Changes to a minibinder for a Bradyrhizobium cupin protein

Target, a cupin type-2 domain-containing protein from an unclassified Bradyrhizobium: MKVIIAAALASLFVTTASAQDSPFRKELKRGDLTGTNMEIVTSISEIKPGETSTLHIHHGDESYYFLEGGLIELPDGKQVPISTGAVGMNVRDVPHGAYKVVGDKAVKLLTVHIVDKGKPLYDKPPPK

Starting binder, 94 residues: SETLDEALERFLREKEEYKALERRLLEEVTREEDREEARELLRLANALKATVRIKDGSFTGEAARKEPEDLKNQVEVANSNLEMFKDYVERALQ

The two are predicted to dock like this:
């Protein structure tokens, strides 16, 4: 009886962690930011044609570099090219990331997040 | 179509709307008795404050200046996503 309860709790932890993350992100490295209660997370994200990234926030800053650019479609249907080598940042608590990849190739980016420990890396924007 | 300078000017001009929404949210935080709801409203207000900082300091790096079309595209994406956020905040205030 107790073993069954423990297994159920363990499965809840696994599913919760996956559901709070991006399906496109492969985490490469995570470590403490020295002298703080924050962590540095390095990842690569790949978003294929037809896939949609949804609006989200992070509990800290993000720096990103496009390893492979492409064509994205904004929520209003406007298509915008993103160059290979494009670079930028997303600041703590500012919603971003709402677009669909279109055209014939995936968009691929390297991301570095500097975020609060113990919070999900991806979170929903404040309530509707 | 919109030029880079026009996109940047529009981006910066809209910051006063975000400041006004921040002030309204902070008023609601002081009136809200539910601590969890007040915390969420404060998070919204902090995100609007960060949006104003982005609008003041964005797109100033040397790499961004090298490719004006890339900068314009980044501003376009930022404006689109921030409009969705503004709509979220306005609905939260109703």
């Amino acid at each position: 009886m107790k073993v069954i309860i423990a297994a159920a709790l363990a499965s809840l932890f696994v599913t919760t962690a996956s559901a709070q993350d991006s399906p496109f992100r492969k985490e490469l490295k995570r470590g403490d930011l020295t002298g703080t209660n924050m962590e540095i997370v390095t990842s690569i994200s790949e978003i294929k044609p037809g896939e949609t990234s949804t609006l989200h926030i992070h509990h800290g800053d993000e720096s990103y570099y496009f390893l492979e650019g492409g064509l994205i479609e904004l929520p209003d249907g406007k298509q915008v090219p993103i160059s290979t080598g494009a670079v930028g940042m997303n600041v703590r608590d500012v919603p971003h990331g709402a677009y669909k990849v279109v055209g014939d190739k995936a968009v691929k980016l390297l991301t570095v997040h500097i975020v609060d420990k113990g919070k999900p890396l991806y979170d929903k924007p404040p309530p509707k | 179509s919109e030029t880079l300078d026009e996109a940047l000017e529009r981006f910066l001009r809209e910051k006063e709307e975000y400041k006004a929404l921040e002030r309204r949210l902070l008023e609601e935080v002081t009136r809200e008795e539910d601590r969890e709801e007040a915390r969420e409203l404060l998070r919204l207000a902090n995100a609007l404050k960060a949006t104003v900082r982005i609008k003041d300091g964005s797109f100033t790096g040397e790499a961004a200046r090298k490719e004006p079309e890339d900068l314009k595209n980044q501003v376009e994406v930022a404006n689109s996503n921030l409009e969705m956020f503004k709509d979220y905040v306005e609905r939260a205030l109703q």

The site combines target strands carrying Leu74, Lys78 and Val80 with loops around Leu55, Val91 to Ala98, and Pro125 to Lys128. The binder meets it with helices 2 and 4. All structures and binding effects here are computed, and none is measured. Each step modifies the incumbent, the best design so far.

Step 1. Glutamate 76 to phenylalanine, helix 4: probably a far worse binder. Glu76 forms a salt bridge with target Lys78 and rests against Val80, while the variant cannot be placed reliably. Added bulk or lost charge could be responsible. Glu76 stays.

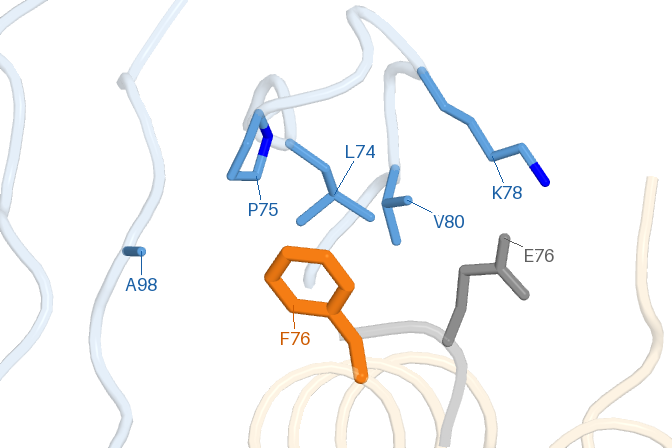
Glu76 to Phe, overlaid on the earlier pose near target Lys78 and Val80, with the old side chain gray, the new one orange and target residues blue. Only one of the repeated predictions is pictured each time, with dashes for its possible hydrogen bonds; the text counts only contacts that most of the models share.

Step 2. For phenylalanine 85 to tyrosine, helix 4, the takeaway is that predicted binding holds steady. In a shifted pose, the ring keeps target Pro95, adds Leu55 and Pro125, and hydrogen-bonds to the Pro126 backbone. Binder Tyr88 trades Pro125 for Pro127, so the gains may partly be a reshuffling. Phe85 stays.

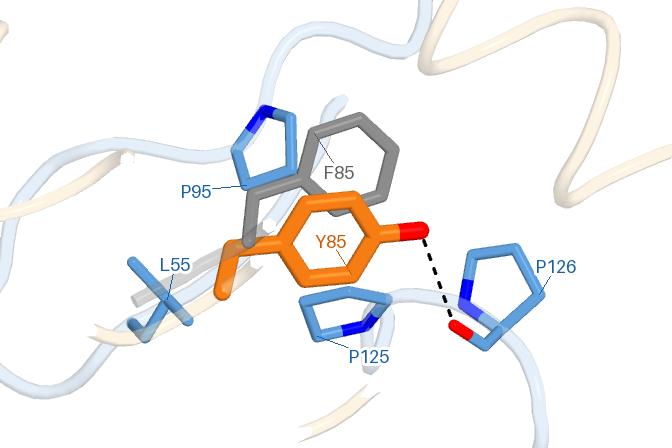
Phe85 to Tyr, with target Leu55, Pro95, Pro125 and Pro126.

Step 3. Leucine 44 to tyrosine with threonine 51 to valine, both in helix 2, is computed to bind about as well as the incumbent. The pose moves, and Tyr44 only grazes target Pro126, as leucine does. Val51 exchanges a faint contact with target Val94 for packing against Val91. Neither change is kept.

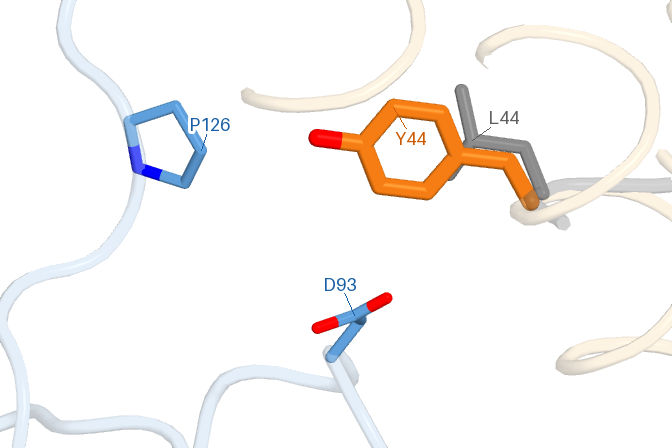
Leu44 to Tyr near target Asp93 and Pro126, with the old binder overlaid on the new pose.

Step 4. When lysine 55 to tyrosine (helix 2) and asparagine 81 to glutamine (helix 4) are modeled together, the complex is stabilized. The longer amide at 81 leaves target His96 and hydrogen-bonds to Asn90. Neither side chain at binder position 55 makes steady contact, while binder Tyr88 gains target Pro95 and Lys128. Credit cannot be divided, and both changes enter the incumbent.

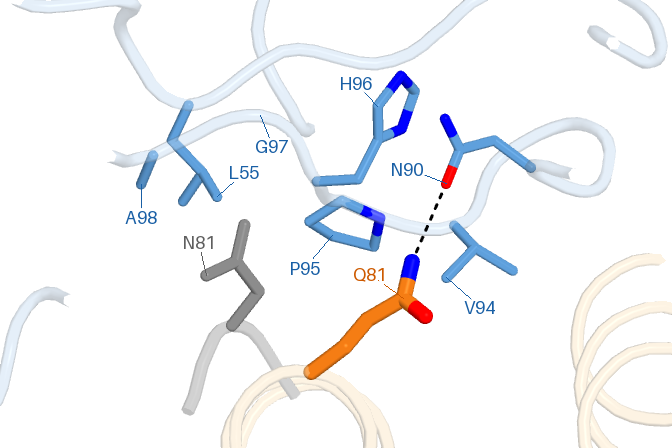
Asn81 to Gln, with target Asn90 and Val94 through Ala98.

Step 5. Glutamine 81 to phenylalanine: probably a worse binder. The hydrogen bond to target Asn90 goes, the ring finds no lasting partner, and binder Tyr88 loses target Pro126. A broad, rigid ring may fit this spot poorly. Gln81 stays.

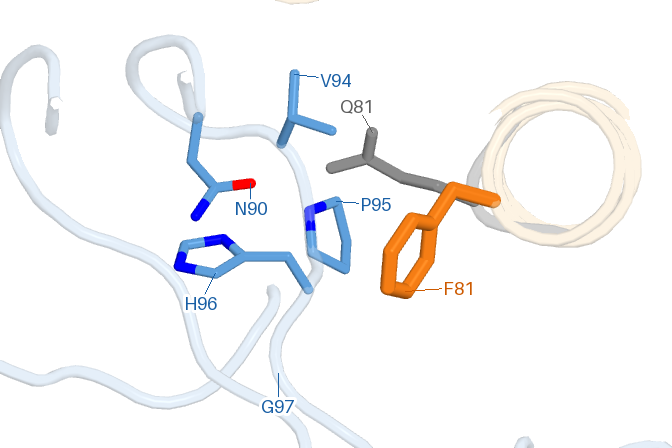
Gln81 to Phe, with target Asn90, Pro95 and His96.

Step 6. With tyrosine 88 to leucine, helix 4, expected binding holds steady. Tyr88 lies against target Pro95, Pro125, Pro126 and Lys128 and hydrogen-bonds to the Pro126 backbone. Leucine keeps only the packing with Pro95 and Pro126, suggesting that the rest is dispensable. The incumbent stands.

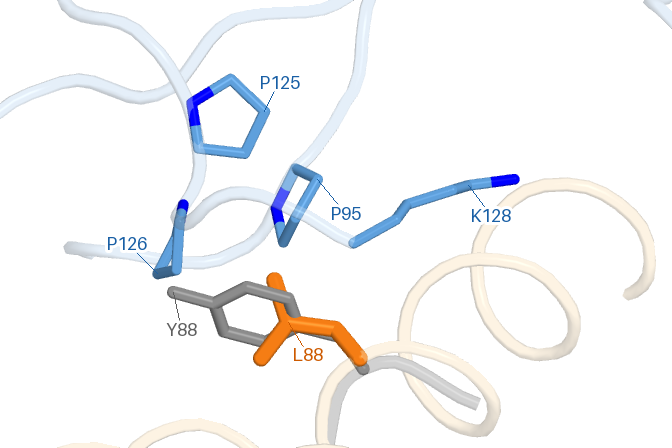
Tyr88 to Leu, with target Pro95, Pro125, Pro126 and Lys128.

Step 7. The tyrosine 88 to histidine variant is predicted to bind worse than the incumbent. Histidine keeps all three target prolines but loses Lys128 and the hydrogen bond. Leucine loses those too without penalty, so the contacts do not explain the difference. Tyr88 stays.

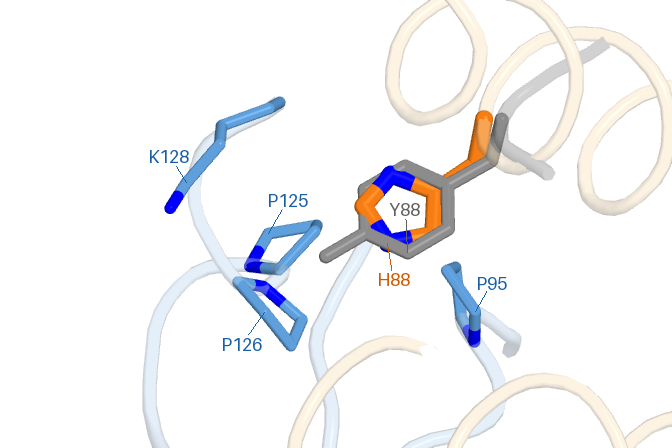
Tyr88 to His, with target Pro95, Pro125, Pro126 and Lys128.

Step 8. Modeling alanine 50 to arginine, helix 2, gives a more stable complex. Arginine preserves alanine's contact with target Val91 and adds a salt bridge to Asp61. The likely benefit is a long side chain that can lie along a nonpolar residue while its charged tip reaches a polar partner. Arg50 is carried forward.

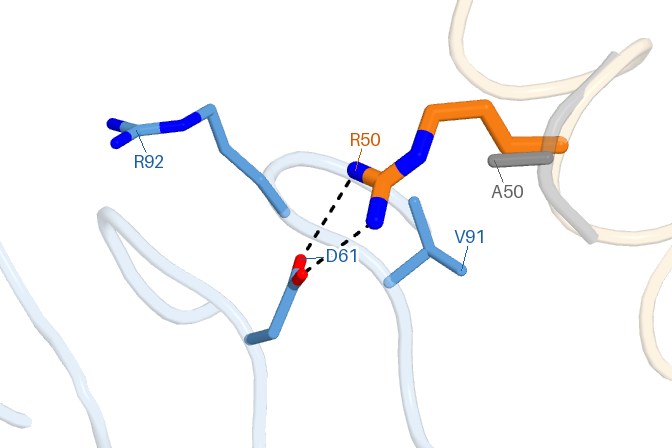
Ala50 to Arg, with target Asp61, Val91 and Arg92.

Step 9. Alanine 92 to leucine, at the end of helix 4: probably a worse binder. Alanine sits against target Lys128, whereas leucine just brushes Pro127. Lys128 also loses its salt bridge with binder Glu40 and its contact with binder Tyr88, so the extra bulk may displace the target's tail. Ala92 stays.

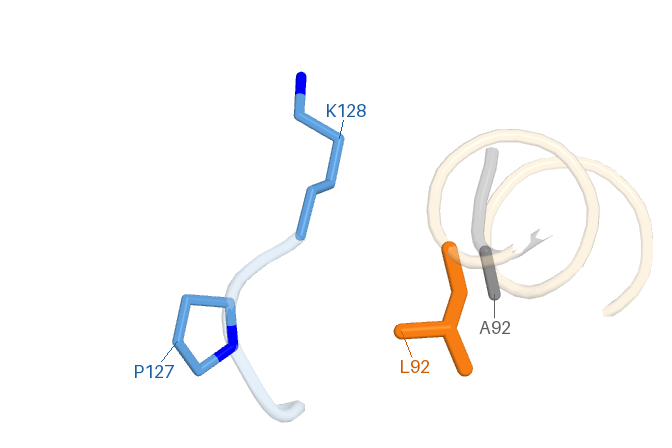
Ala92 to Leu, with target Pro127 and Lys128.

Step 10. For glutamate 76 to phenylalanine, now on the updated incumbent, predicted binding deteriorates sharply. Here Glu76 only skims target Leu74 and Val80, while phenylalanine holds no contact and the pose shifts. With no salt bridge to lose this time, that bond alone cannot explain the preference for glutamate. Glu76 stays.

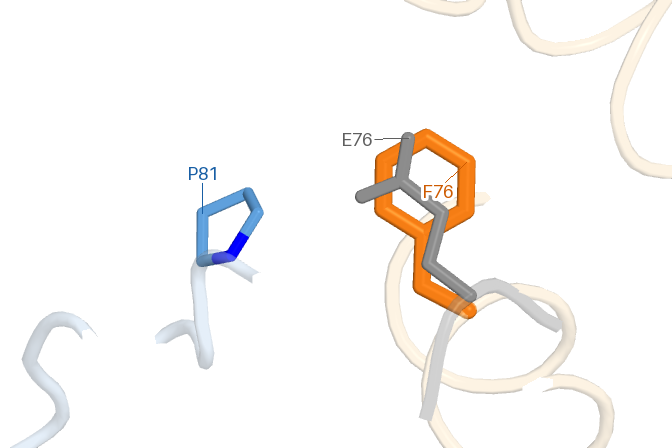
Glu76 to Phe near target Pro81, with the old binder overlaid on the new pose.

Step 11. The glutamate 14 to isoleucine variant, in helix 1, is computed to bind better than the incumbent. Neither residue makes steady target contact. Elsewhere, binder Glu2 pairs with target Lys78, binder Gln81 hydrogen-bonds to the Gly97 backbone, and binder Met84 loses Pro75. The effect seems indirect, perhaps through how the helices settle. Ile14 is kept.

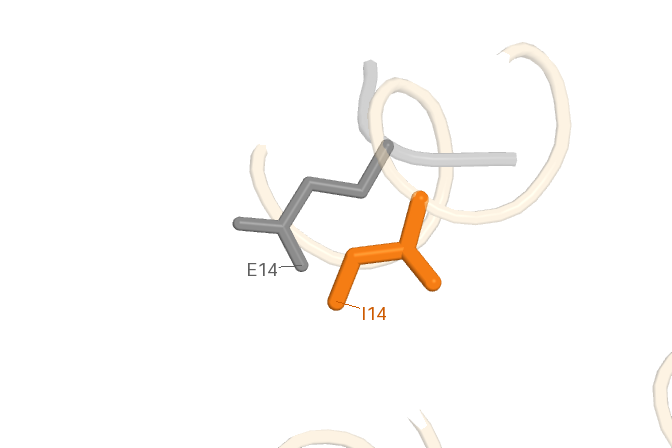
Glu14 to Ile, with no target residue close enough to draw.

Step 12. When alanine 47 to leucine (helix 2), tyrosine 88 to asparagine and arginine 91 to leucine (both helix 4) are modeled together, the complex is stabilized. Leu47 nestles against target Asp93 and Pro126, where alanine only grazes Arg92 and Val94. Asn88 gives up most of tyrosine's contacts, and Leu91 lets go of target Lys128.

In the shifted pose, binder Leu44 settles against target Pro126, binder Arg10 pairs with Asp76, and binder Arg50 trades Asp61 for the Arg92 backbone. The salt bridges from binder Glu2 and Glu40 disappear. Closer packing by helix 2 may outweigh the losses, though no change is isolated. All three are carried forward.

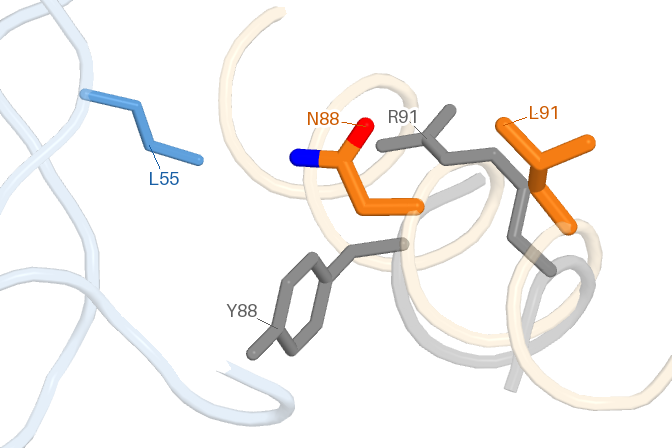
Tyr88 to Asn and Arg91 to Leu, with target Leu55 and the old binder overlaid on the new pose.

Step 13. Leucine 47 back to alanine, threonine 51 to phenylalanine and alanine 92 to glutamine: probably a far worse binder. Phe51 firms up a faint contact with target Val94, but Ala47 loses Asp93 and Pro126, and Gln92 loses Pro127. Binder Tyr55 also drops its hydrogen bond to the target's Pro95 backbone. Any of the three could be responsible, and none is kept.

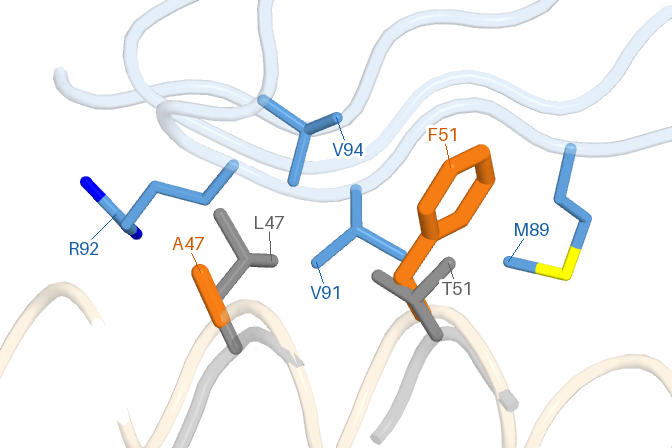
Thr51 to Phe and Leu47 to Ala near target Val91, Arg92 and Val94, with the old binder overlaid on the new pose.

Step 14. For glutamate 37 to tyrosine (helix 2) with glutamate 76 to arginine, expected binding falls steeply. Glu37 has no steady target partner, Glu76 rests on target Val80, and the variant has no dependable placement. Arginine could be repelled by target Lys78, but the two changes cannot be separated. Both glutamates stay.

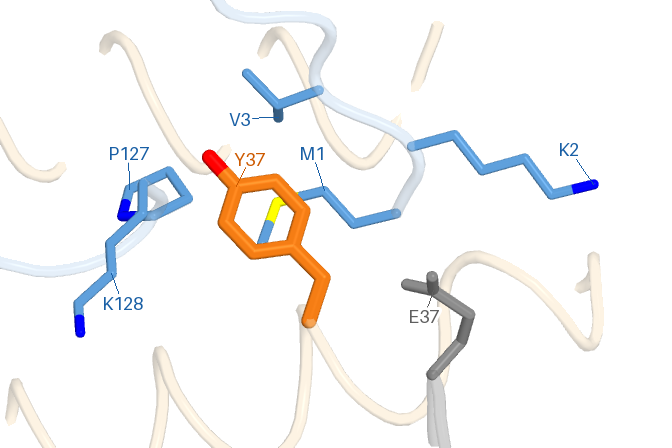
Glu37 to Tyr, overlaid on the earlier pose near target Met1, Lys2, Pro127 and Lys128.

Step 15. The serine 80 to methionine variant, in helix 4, is predicted to bind far worse than the incumbent. Serine touches target Leu74, and methionine extends to Pro75 and Asp76 as well. However, binder Arg10 loses its salt bridge with Asp76, and binder Gln81 loses its packing against Ala98. The longer side chain may crowd this loop. Ser80 stays.

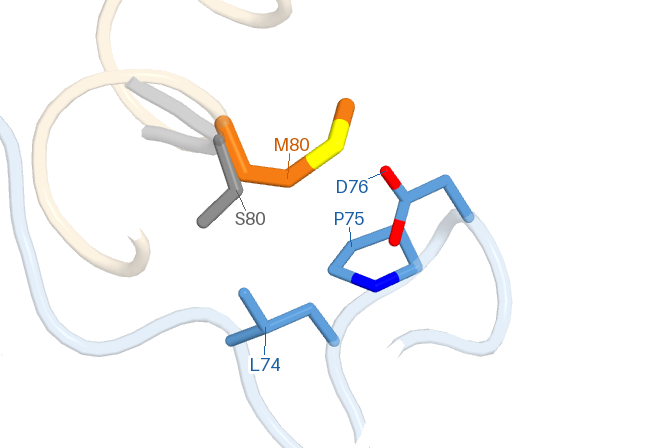
Ser80 to Met, with target Leu74, Pro75 and Asp76.

Step 16. When glutamine 81 to methionine is modeled, stability is essentially unaffected. Gln81 now lies against target Leu55, His96 and Ala98 and hydrogen-bonds to the Gly97 and Ala98 backbone. Methionine, similarly flexible, contacts Pro75 and His96 through Ala98, so nonpolar packing may offset the lost bonds. Gln81 stays.

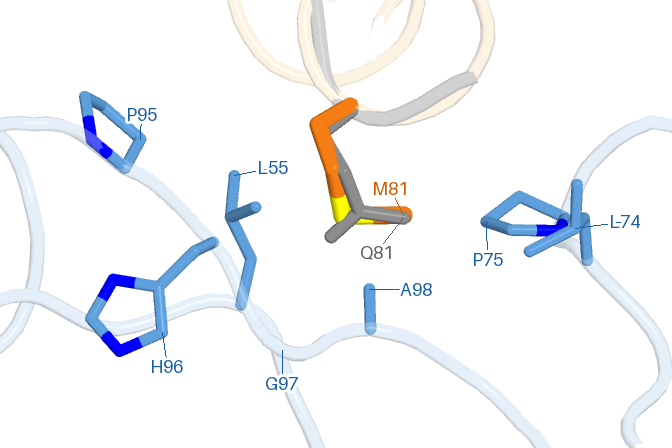
Gln81 to Met, with target Leu55, Pro75, His96, Gly97 and Ala98.

Step 17. Glutamine 81 to isoleucine: probably neutral for binding. Isoleucine retains only target Leu55 and Ala98, while binder Ser80 gains a hydrogen bond to the target's Asp76 backbone. Again, glutamine's hydrogen bonds appear replaceable. The incumbent stands.

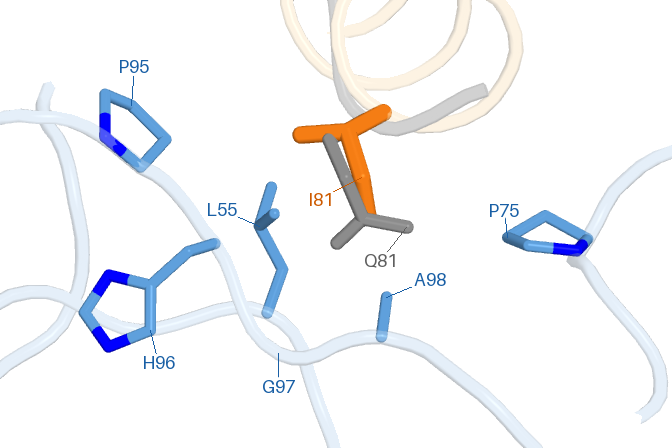
Gln81 to Ile, with target Leu55, His96, Gly97 and Ala98.

Step 18. With leucine 44 to asparagine, predicted binding deteriorates greatly. Leucine lies against target Pro126 and Pro127, and asparagine holds neither. Binder Tyr55 also loses its bond to the Pro95 backbone, and binder Gln81 loses target Leu55. A small polar amide is probably a poor match for the nonpolar proline rings. Leu44 stays.

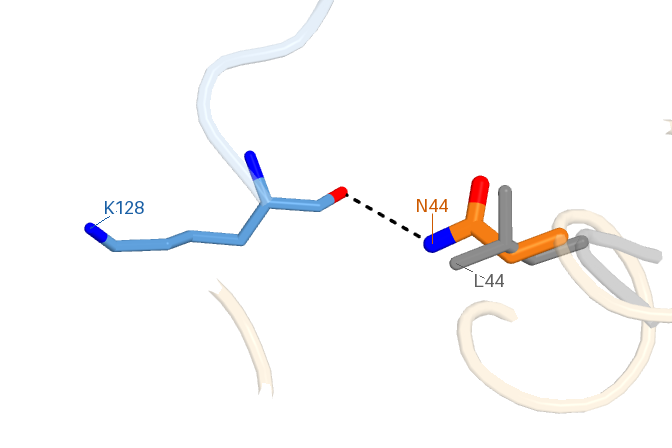
Leu44 to Asn, with target Lys128.

The best design comes from step 12 and carries Ile14, Leu47, Arg50, Tyr55, Gln81, Asn88 and Leu91. It is predicted to bind far better than the start, with a confidently modeled interface.

Final binder: SETLDEALERFLRIKEEYKALERRLLEEVTREEDREEARELLRLANLLKRTVRIYDGSFTGEAARKEPEDLKNQVEVANSQLEMFKDNVELALQ

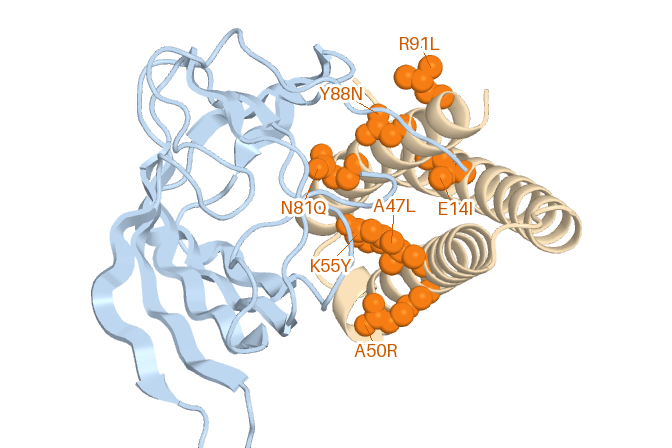
The final complex, with the target pale blue, the binder pale orange and side chains that differ from the start as orange spheres.

The predictions favor nonpolar cover for this target's proline-rich tail, supplied by binder Leu44, Leu47, Phe85 and Ala92. Along the target loop from Val91 to Pro95, they favor Ile54 for packing, with Arg50 and Tyr55 reaching backbone atoms, although Leu47 and Tyr55 are never tested alone. Position 81 suits glutamine, methionine or isoleucine against target Leu55 and Ala98, with binder Met84 also covering Leu55. On the strand side, the models prefer a small residue at 80 against target Leu74 and glutamate at 76 against Val80, while binder Arg10 pairs with target Asp76. Isoleucine at 14 is favored despite making no steady contact.

The predictions argue against phenylalanine at 76 or 81, methionine at 80, leucine at 92, histidine at 88 and asparagine at 44. Extra contacts alone are no guide, since a side chain that touches more of the target can cost its neighbors theirs.